The starting design is an antibody Fv whose two chains, VH and VL, sit against a mostly helical patch of a YHS domain-containing protein from Alphaproteobacteria. All structures and binding effects here are computed rather than measured, and they may be mistaken.

The target: MKLYVLITALLGLTLFTPSYAAADEKPIYTSWRNNIAVGGYDTVSFFVGTPQLGKSEFSAQYKGATWHFQTEANRDLFLANPTAFAPQYGGYCAWAIARGKLAKGSPKHWYVENGRLYLNFNDRIRDRWLADKESFIEMADERWPDILE

The starting design: VH: EVQLQESGPSLVKPSQTLSLTCSVTGDSVSSNRGSWIRKFPGNKLEYMGYINYNGSTSYHPSLKSRISITRDTSKNQHYLQLSSVTTEDTATYYCANRKEEYWGEGTLVTVSA VL: DIVLTQSPATLSVTPGDSVSLSCRASQSVDNFLHWYQQKSHESPRLLIKYASQSISGIPSRFSGSGSGTDFTLSINSVETEDFGMYFCQQRYDITKTFGGGTKLEIK

The two are predicted to dock like this:
Amino acid sequence: MKLYVLITALLGLTLFTPSYAAADEKPIYTSWRNNIAVGGYDTVSFFVGTPQLGKSEFSAQYKGATWHFQTEANRDLFLANPTAFAPQYGGYCAWAIARGKLAKGSPKHWYVENGRLYLNFNDRIRDRWLADKESFIEMADERWPDILE
Amino acid sequence: EVQLQESGPSLVKPSQTLSLTCSVTGDSVSSNRGSWIRKFPGNKLEYMGYINYNGSTSYHPSLKSRISITRDTSKNQHYLQLSSVTTEDTATYYCANRKEEYWGEGTLVTVSA
Amino acid sequence: DIVLTQSPATLSVTPGDSVSLSCRASQSVDNFLHWYQQKSHESPRLLIKYASQSISGIPSRFSGSGSGTDFTLSINSVETEDFGMYFCQQRYDITKTFGGGTKLEIK
Repeated sequence: MKLYVLITALLGLTLFTPSYAAADEKPIYTSWRNNIAVGGYDTVSFFVGTPQLGKSEFSAQYKGATWHFQTEANRDLFLANPTAFAPQYGGYCAWAIARGKLAKGSPKHWYVENGRLYLNFNDRIRDRWLADKESFIEMADERWPDILE
Repeated sequence: EVQLQESGPSLVKPSQTLSLTCSVTGDSVSSNRGSWIRKFPGNKLEYMGYINYNGSTSYHPSLKSRISITRDTSKNQHYLQLSSVTTEDTATYYCANRKEEYWGEGTLVTVSA
Repeated sequence: DIVLTQSPATLSVTPGDSVSLSCRASQSVDNFLHWYQQKSHESPRLLIKYASQSISGIPSRFSGSGSGTDFTLSINSVETEDFGMYFCQQRYDITKTFGGGTKLEIK
């Protein structure tokens, strides 16, 4: 069960502990400040080997998050088959999912294999993940998406 | 209500390919993992492998050279093929989905000369 | 390969007894350990996932505990419908090995 803390503050501000609700974690990782997937990178661009920032003028909604693309063509490719281009595990850190935890995945620490995009938290974690990736993928596939509950 | 049913031959000769079908109702093979498990005489269970919702497969290493798991999303079915069978492949074969939350009834396959 | 050793092989009890079934892994499987029940002439049924997570529709008298190498399935106040085989399964690696099973039978 996830808890939401409401914070009480002095001088007319109220500080509350968040109450835990029986709500799932977000299926797509986005920072708490915005609802933009993959840090605003064009997720299609990873598959051609040149990750590029998207533009807000070429956007889509998918699984509760906003996705940006560098071109209208890339947005249309994504919309035609989102599962082909979206990162595995919602863009959460692939190593962390395998270990039973949710952590941010960074578009700067990416890897594509067999038509699947993976994100990790940093280079050290990605290298650790790469060193035994078949095992970590199997472990993460066992936990995803159940880990969101 | 999710239901799974195995179908296929109950008798296969050594060196042939065992082919089984899992028919799924109440759930979609394109949304959930489809898997195969077998139970040998003597109550030994073996996880054979799966096809994931995205079409990727994972196979037990001892079977990797002989196994193929495929699916037809329009028929809502997934399939097991096990080539070059021997009498040691005699078992009850189960299909399952949602990471084994739901199981078929199982089908006994005997491999006999 | 990861080997799962279940003990005891057979457990004879009277309805109303509380019991514990053991599963030991030859190496750590973290919490990637599931429990199944298989009654005579039925397919296996998932009871517990990830060592201790409950499954909707499974009676609350079933619970699991443990991590690493030592795991326990507990049944509080065994009922007549609980007799049958119980299997643990590791899902830590691709082999997804099952234990040899424990038979729970009426005394």

Residues are numbered sequentially along each chain, not by an antibody scheme. At the centre of the site, target E142 forms salt bridges with VH R33, VL R91 and VL K96. Nearby, target E138 meets VH Y50, VH S58 and VL K96, while VH K99 hydrogen-bonds to the target backbone. The rings of VL F32, Y50 and Y92 cover target M139 and R143. Farther out, VH N54 reaches target R116, and VL D30 and K49 pair with target R99 and D146, respectively.

## Step 1: VL D30 and the CDR3 loops

We begin with VH R98K and E101R, plus VL D30S and T95G. Of the old residues, only VL D30 holds the target steadily, through its salt bridge to R99. Is this variant predicted to bind more tightly than the starting design?

No, predicted binding is essentially unchanged, so we keep the starting design. None of the new residues makes a lasting contact, and the bridge from VL K49 to target D146 also disappears. These outer bridges may be worth little, or the other mutations may offset their loss.

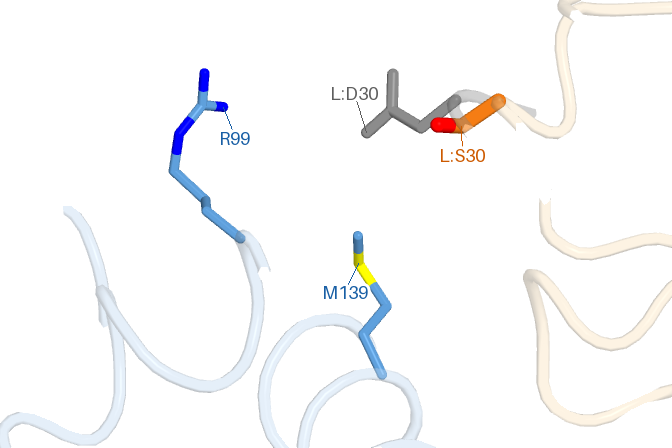
VL D30S near target R99 and M139, with the old side chain gray, the new one orange and the target residues blue. In every panel, a dashed line is a polar contact in that particular model; the text goes by what most predictions agree on, which may be fewer bonds.

## Step 2: The CDR2 loops

Next come VH N52H, N54H and S58D, with VL Y50S. In VH, N52 grazes target D141, N54 hydrogen-bonds to target R116, and S58 to target E138. VL Y50 bonds to the backbone of target E142 and lies against R143. Which way, if any, does binding move?

Sharply downward in the prediction, and the mutations are dropped. No reliable pose emerges, so we cannot read new contacts, but an aspartate beside target E138 plausibly replaces a hydrogen bond with repulsion.

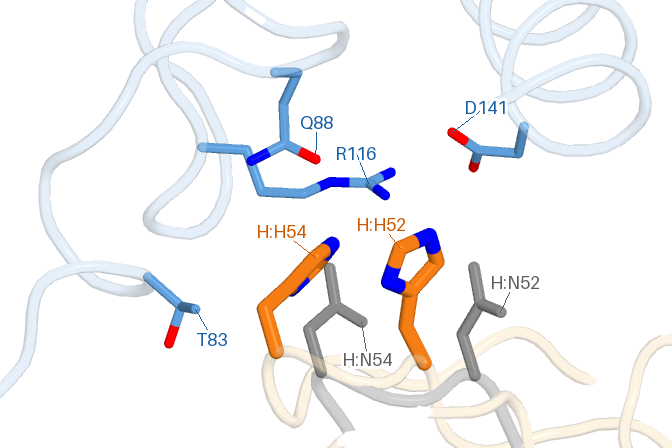
VH N54H and N52H, with target T83, Q88, R116 and D141.

## Step 3: Two rings and two charges

Consider VH Y50L with VL F32V, D93N and K96G. VH Y50 hydrogen-bonds to target E138, which VL D93 only brushes. VL F32 rests on target M139, E142 and R143, and VL K96 bridges both glutamates. What does this set do to affinity?

It greatly lowers predicted affinity, and the starting design stays. The variant cannot be placed with confidence. Removing two rings and a central positive charge probably costs both packing and electrostatic attraction.

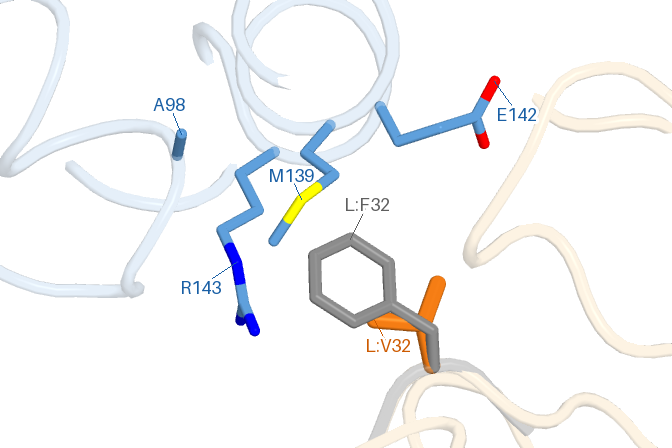
VL F32V laid onto the earlier design's pose, beside target A98, M139, E142 and R143.

## Step 4: Aromatic for aromatic

VH Y50F removes the hydroxyl from the residue bonded to target E138, while VL F32W enlarges the ring on target M139, E142 and R143. Should we expect tighter binding than at the start?

No; computed binding is far weaker, with no dependable pose, and neither mutation is kept. The hydroxyl may matter, the tryptophan may be too bulky, or both.

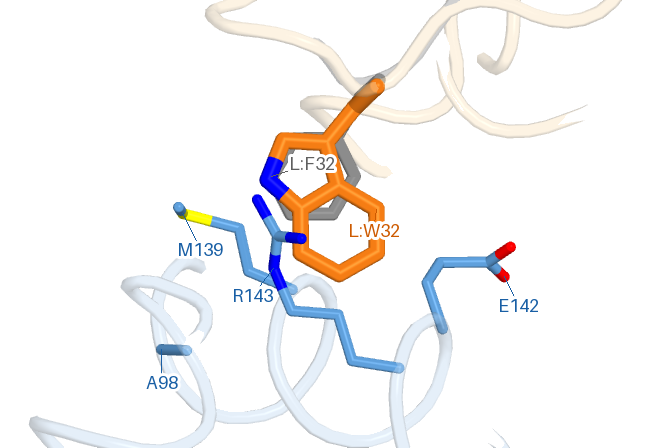
VL F32W superimposed on the earlier pose, with target A98, M139, E142 and R143.

## Step 5: VH S56 and VL F32

Now take VH S56D and VL F32Y. The serine scarcely reaches target R116, and the phenylalanine lies across target M139, E142 and R143. In which direction, if either, does binding go?

Upward: predicted binding improves, making this the best design so far. VH D56 forms a salt bridge with target R116. VL Y32 preserves the ring's packing and adds hydrogen bonds to target R143 and the backbone of A98. Each mutation seems to supply a partner for nearby polar groups, though we cannot divide the credit.

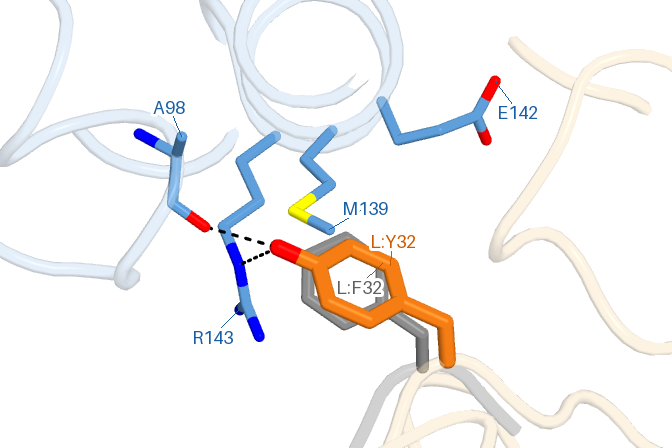
VL F32Y among target A98, M139, E142 and R143.

## Step 6: Within CDR-L3

VL R91Y replaces an arginine that leans on target E142 and pairs with its charge, and VL I94L reshapes a side chain resting on target E138. What happens to affinity?

Predicted affinity falls steeply, so we stay with the step 5 design. The pose is uncertain, but a likely cause is that tyrosine cannot balance the glutamate's charge.

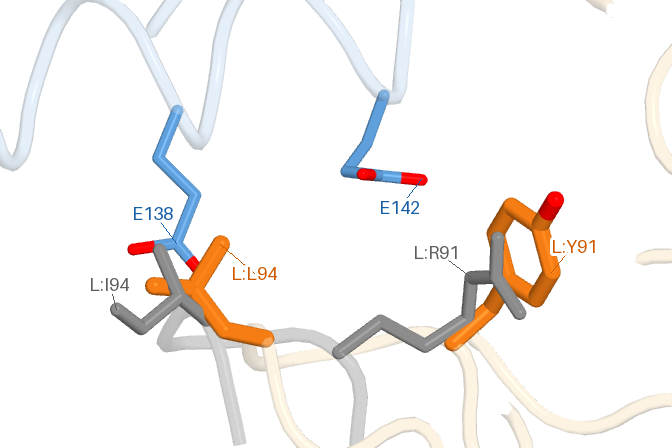
VL R91Y and I94L beside target E138 and E142.

## Step 7: VH K99 and VL Y32

The next pair is VH K99F and VL Y32Q. The lysine hydrogen-bonds to the backbone of target D141, E142 and W144, while the tyrosine spans target A98, M139, E142 and R143. Does this variant bind more tightly than the best design so far?

No; modelled binding is much weaker, and the pair is discarded. Without a trustworthy pose, we reason from chemistry: phenylalanine cannot donate hydrogen bonds to backbone carbonyls, and glutamine lacks a broad ring for packing.

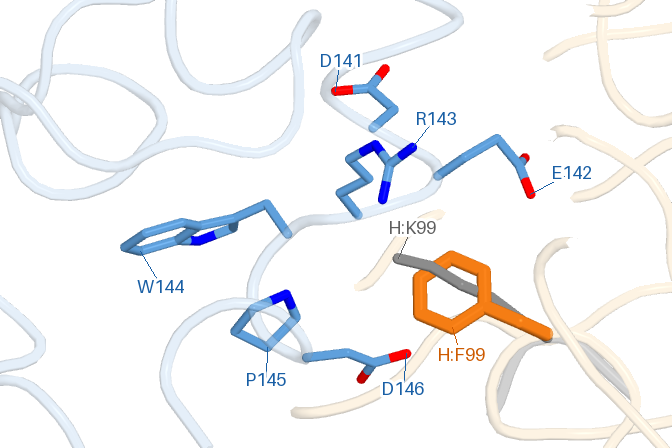
VH K99F placed on the earlier pose, along target D141 through D146.

## Step 8: Two basic residues

Here VH K99R accompanies VL R91Y. The lysine holds the target backbone around E142, and the VL arginine pairs with that glutamate's side chain. Does binding move up, down or not at all?

Far down, by the prediction, with no settled pose; neither mutation is kept. VL R91Y has now appeared in two large losses, which casts suspicion on it. Still, arginine at VH 99 might fit the backbone poorly despite retaining the charge.

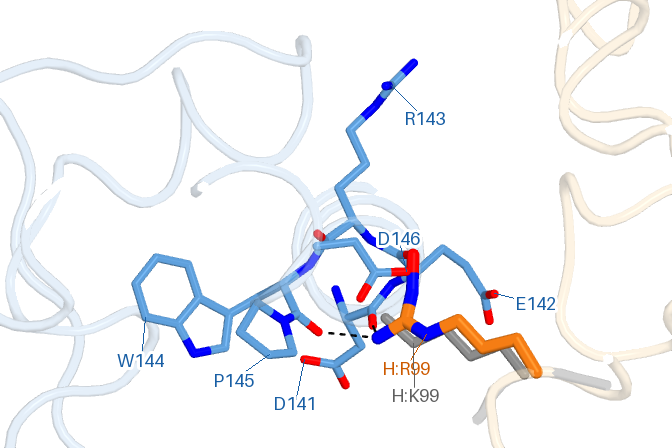
VH K99R beside the target stretch from D141 to D146.

## Step 9: Four charged positions

Take VH R33G and D56G with VL D30N and R91E. All four old residues form salt bridges: the arginines with target E142, VH D56 with target R116, and VL D30 with target R99. What do the mutations do to affinity?

They cut computed affinity severely and are set aside. No convincing pose is found. Presumably the missing charge pairs hurt, and a glutamate at VL 91 may also repel target E142.

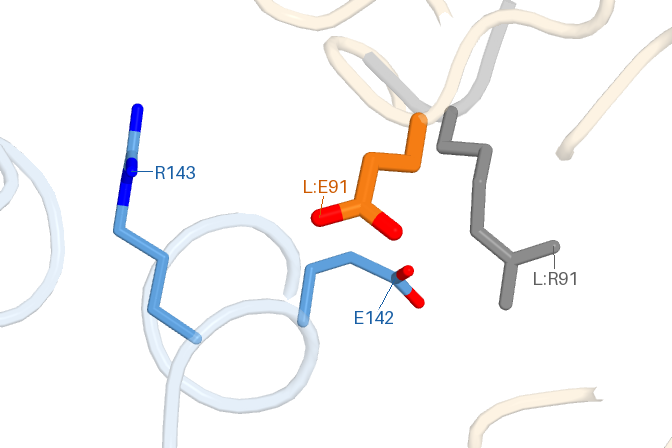
VL R91E overlaid on the earlier pose, near target E142 and R143.

## Step 10: VL N31 and Y92

VL N31S shortens a residue hydrogen-bonded to target R143, and VL Y92W enlarges a ring lying on target M139. Is the result a tighter binder?

No; it is predicted to bind far more weakly, and the step 5 design stands. The pose shifts: VL S31 has no stable contact, and VL W92 meets target R143 through packing and a backbone hydrogen bond. Elsewhere, VH Y53 loses target W144, VH N54 loses target Q88, and VL D30 loses target R99. The new local contacts apparently cannot repay losses across the interface.

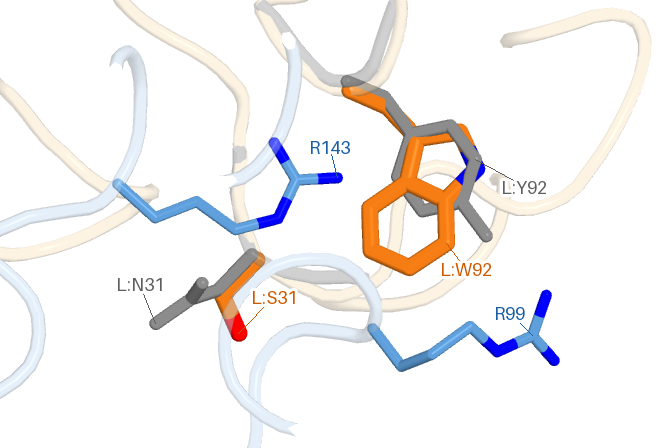
VL Y92W and N31S with target R99 and R143, the old binder laid onto the new pose.

## Step 11: VH N52 and VL I94

Now VH N52H comes with VL I94K. The asparagine just brushes target D141, and the isoleucine sits against target E138. Which way, if any, does binding change?

Downward: predicted binding deteriorates greatly, and both mutations are dropped. There is no reliable pose, and the old contacts do not explain so large a loss. A nearby acid evidently does not guarantee that adding lysine pays off.

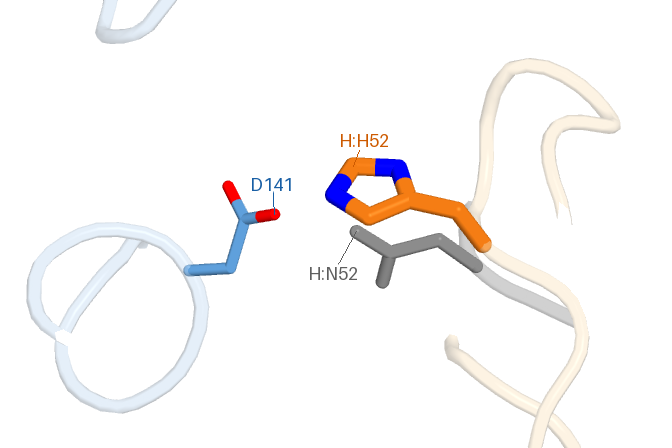
VH N52H set onto the earlier pose, next to target D141.

## Step 12: VH E100 and VL Y92

VH E100D shortens a residue with no lasting target contact, while VL Y92K puts lysine in place of the ring on target M139. What does this pair do to affinity?

It raises predicted affinity, and both mutations join the best design so far. VH D100 still makes no steady contact, VL K92 keeps the packing on target M139, and VL Y32 gains a hydrogen bond to that methionine's backbone. Lysine's flexible carbon chain may let the tyrosine settle closer, though an indirect effect of VH E100D is also possible.

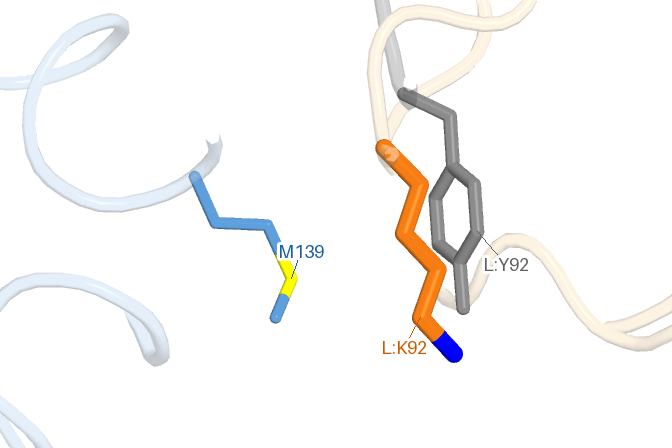
VL Y92K against target M139.

## Step 13: VH R33 and VL K92

Consider VH R33N and VL K92H. The arginine bridges to target E142 and bonds to the backbone of D141; the lysine rests on target M139. Does this variant bind more tightly than the step 12 design?

No; computed binding is weaker, and that design stays. In a shifted pose, VH N33 loses hold of the target and VL H92 makes a backbone hydrogen bond to target R143. VH Y53 trades target W144 for Q88, and VL K49 pairs with target E149. However, VH K99 loses its bridge to target D146, VL N31 loses its bond to target R143, and VH D56 approaches the like charge of target D141. Losing an anchor on target E142 may permit this slide.

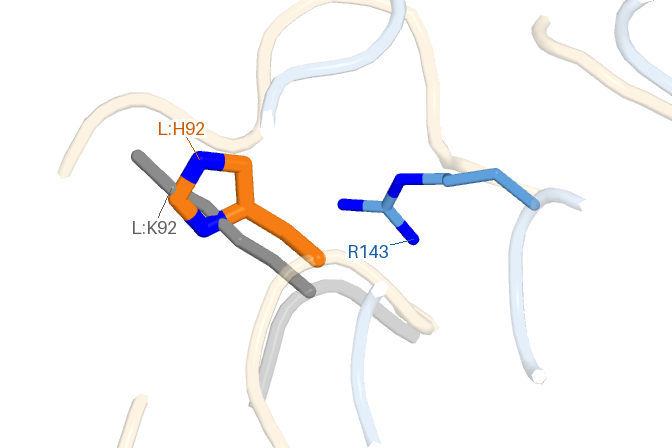
VL K92H near target R143, with the old binder superimposed on the new pose.

## Step 14: Position 50 in both chains

Next are VH Y50G and D56E with VL Y50F and K96P. The VH residues engage target E138 and R116, respectively. VL Y50 bonds to the backbone of target E142, and VL K96 bridges target E138 and E142. Where does binding go?

Steeply downward in the prediction, with no credible pose, so nothing is carried forward. Target E138 would lose two partners, and glycine and proline may also distort the binder's backbone.

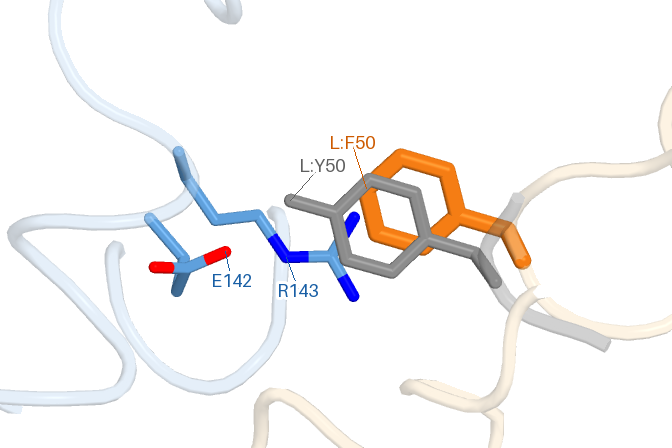
VL Y50F laid onto the earlier pose, beside target E142 and R143.

## Step 15: VL Q53 and the CDR3 loops

Now VH R98K and E101R come with VL Q53E and T95G. None of the old residues touches the target consistently. What do these mutations do to affinity?

They raise modelled affinity, and all four enter the best design so far. Only VL E53 reaches the target, grazing R143, so contacts hardly explain the gain. Longer-range attraction to that arginine is one possibility. The other three mutations appeared in step 1 without a net gain, but that different background prevents us from crediting VL Q53E alone.

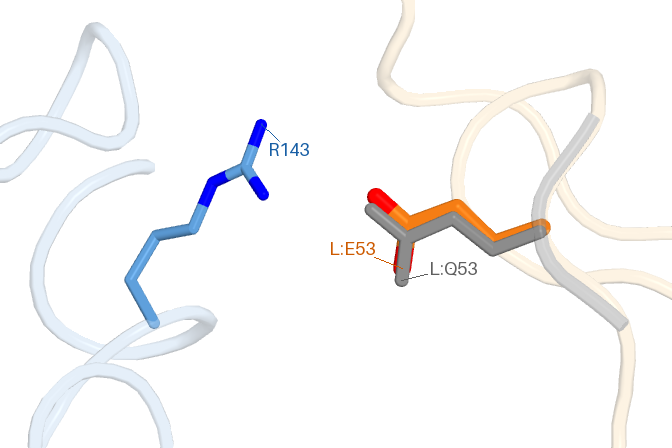
VL Q53E near target R143.

## Step 16: Three reversions and a leucine

VH D56S, VL Y32F and VL E53Q restore starting residues, alongside VL K92L. Beforehand, VH D56 pairs with target R116, and VL Y32 hydrogen-bonds to target A98, M139 and R143. VL E53 brushes target R143, and VL K92 lies on target M139. Is binding any tighter?

No; predicted binding is far weaker, and we keep the step 15 design. VL F32 and L92 preserve the packing, but the salt bridge, the tyrosine's hydrogen bonds and the light touch from VL 53 vanish. Packing alone seems a poor substitute for this polar chemistry.

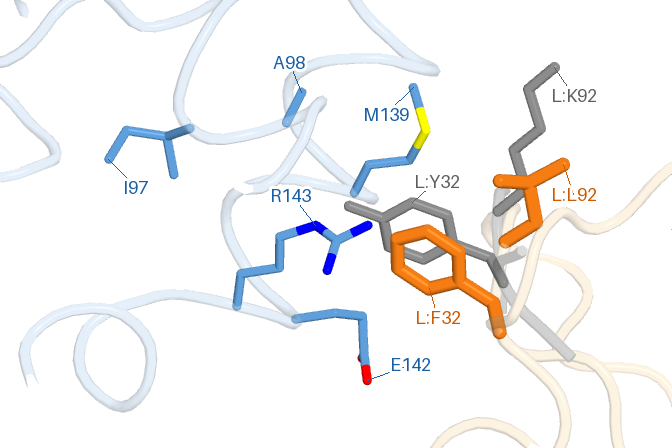
VL Y32F and K92L, with target I97, A98, M139, E142 and R143.

## Step 17: VH D56 and VL Y32

Take just VH D56S and VL Y32F, replacing the aspartate paired with target R116 and the tyrosine bonded to target A98, M139 and R143. Which way, if any, does binding move?

Downward: computed binding deteriorates, and the reversions are dropped. VH S56 scarcely reaches target R116, and VL F32 packs without hydrogen bonds, mirroring step 5. The loss is smaller than in step 16, suggesting that VL E53, VL K92 or both also contribute.

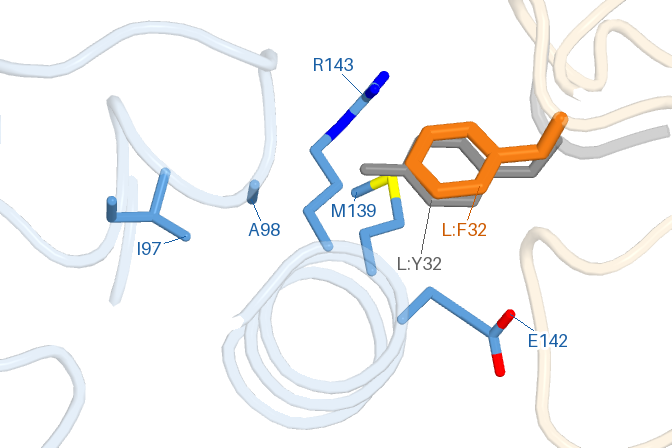
VL Y32F among target I97, A98, M139, E142 and R143.

## The resulting design

The best design overall comes from step 15. It carries VH S56D, R98K, E100D and E101R, with VL F32Y, Q53E, Y92K and T95G. Its interface is modelled with confidence, and its predicted binding is far better than at the start.

Its sequence: VH: EVQLQESGPSLVKPSQTLSLTCSVTGDSVSSNRGSWIRKFPGNKLEYMGYINYNGDTSYHPSLKSRISITRDTSKNQHYLQLSSVTTEDTATYYCANKKDRYWGEGTLVTVSA VL: DIVLTQSPATLSVTPGDSVSLSCRASQSVDNYLHWYQQKSHESPRLLIKYASESISGIPSRFSGSGSGTDFTLSINSVETEDFGMYFCQQRKDIGKTFGGGTKLEIK

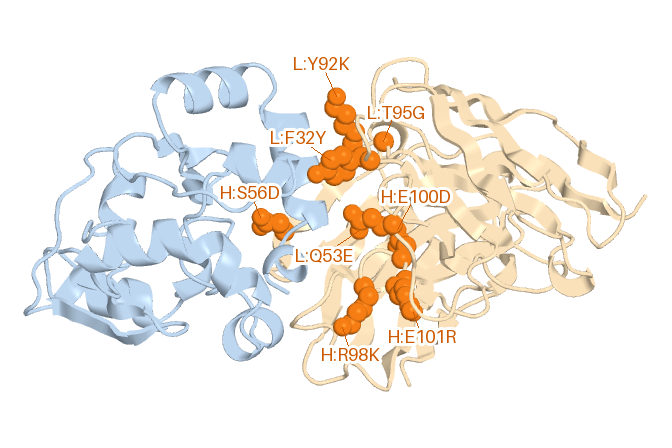
The whole final complex, with the target pale blue, the binder pale orange and side chains that differ from the start as orange spheres.

So what does this target want? The predictions favor positive side chains around its acidic centre: VH R33, VL R91 and VL K96 at target E142, and VH K99 at the neighbouring backbone and D146. They favor tyrosines that both pack and hydrogen-bond, with VH Y50 on target E138 and VL Y32 and Y50 around target R143. Toward the edges, they favor aspartate at VH 56 facing target R116, and lysine at VL 92 against target M139.

The predictions argue against removing or reversing the central charges, stripping those tyrosines of rings or hydroxyls, or placing tryptophan at VL 32 or 92. Because the mutations came in groups, each single preference remains an inference, but together they favor keeping the charged core intact and adding matched polar contacts around it.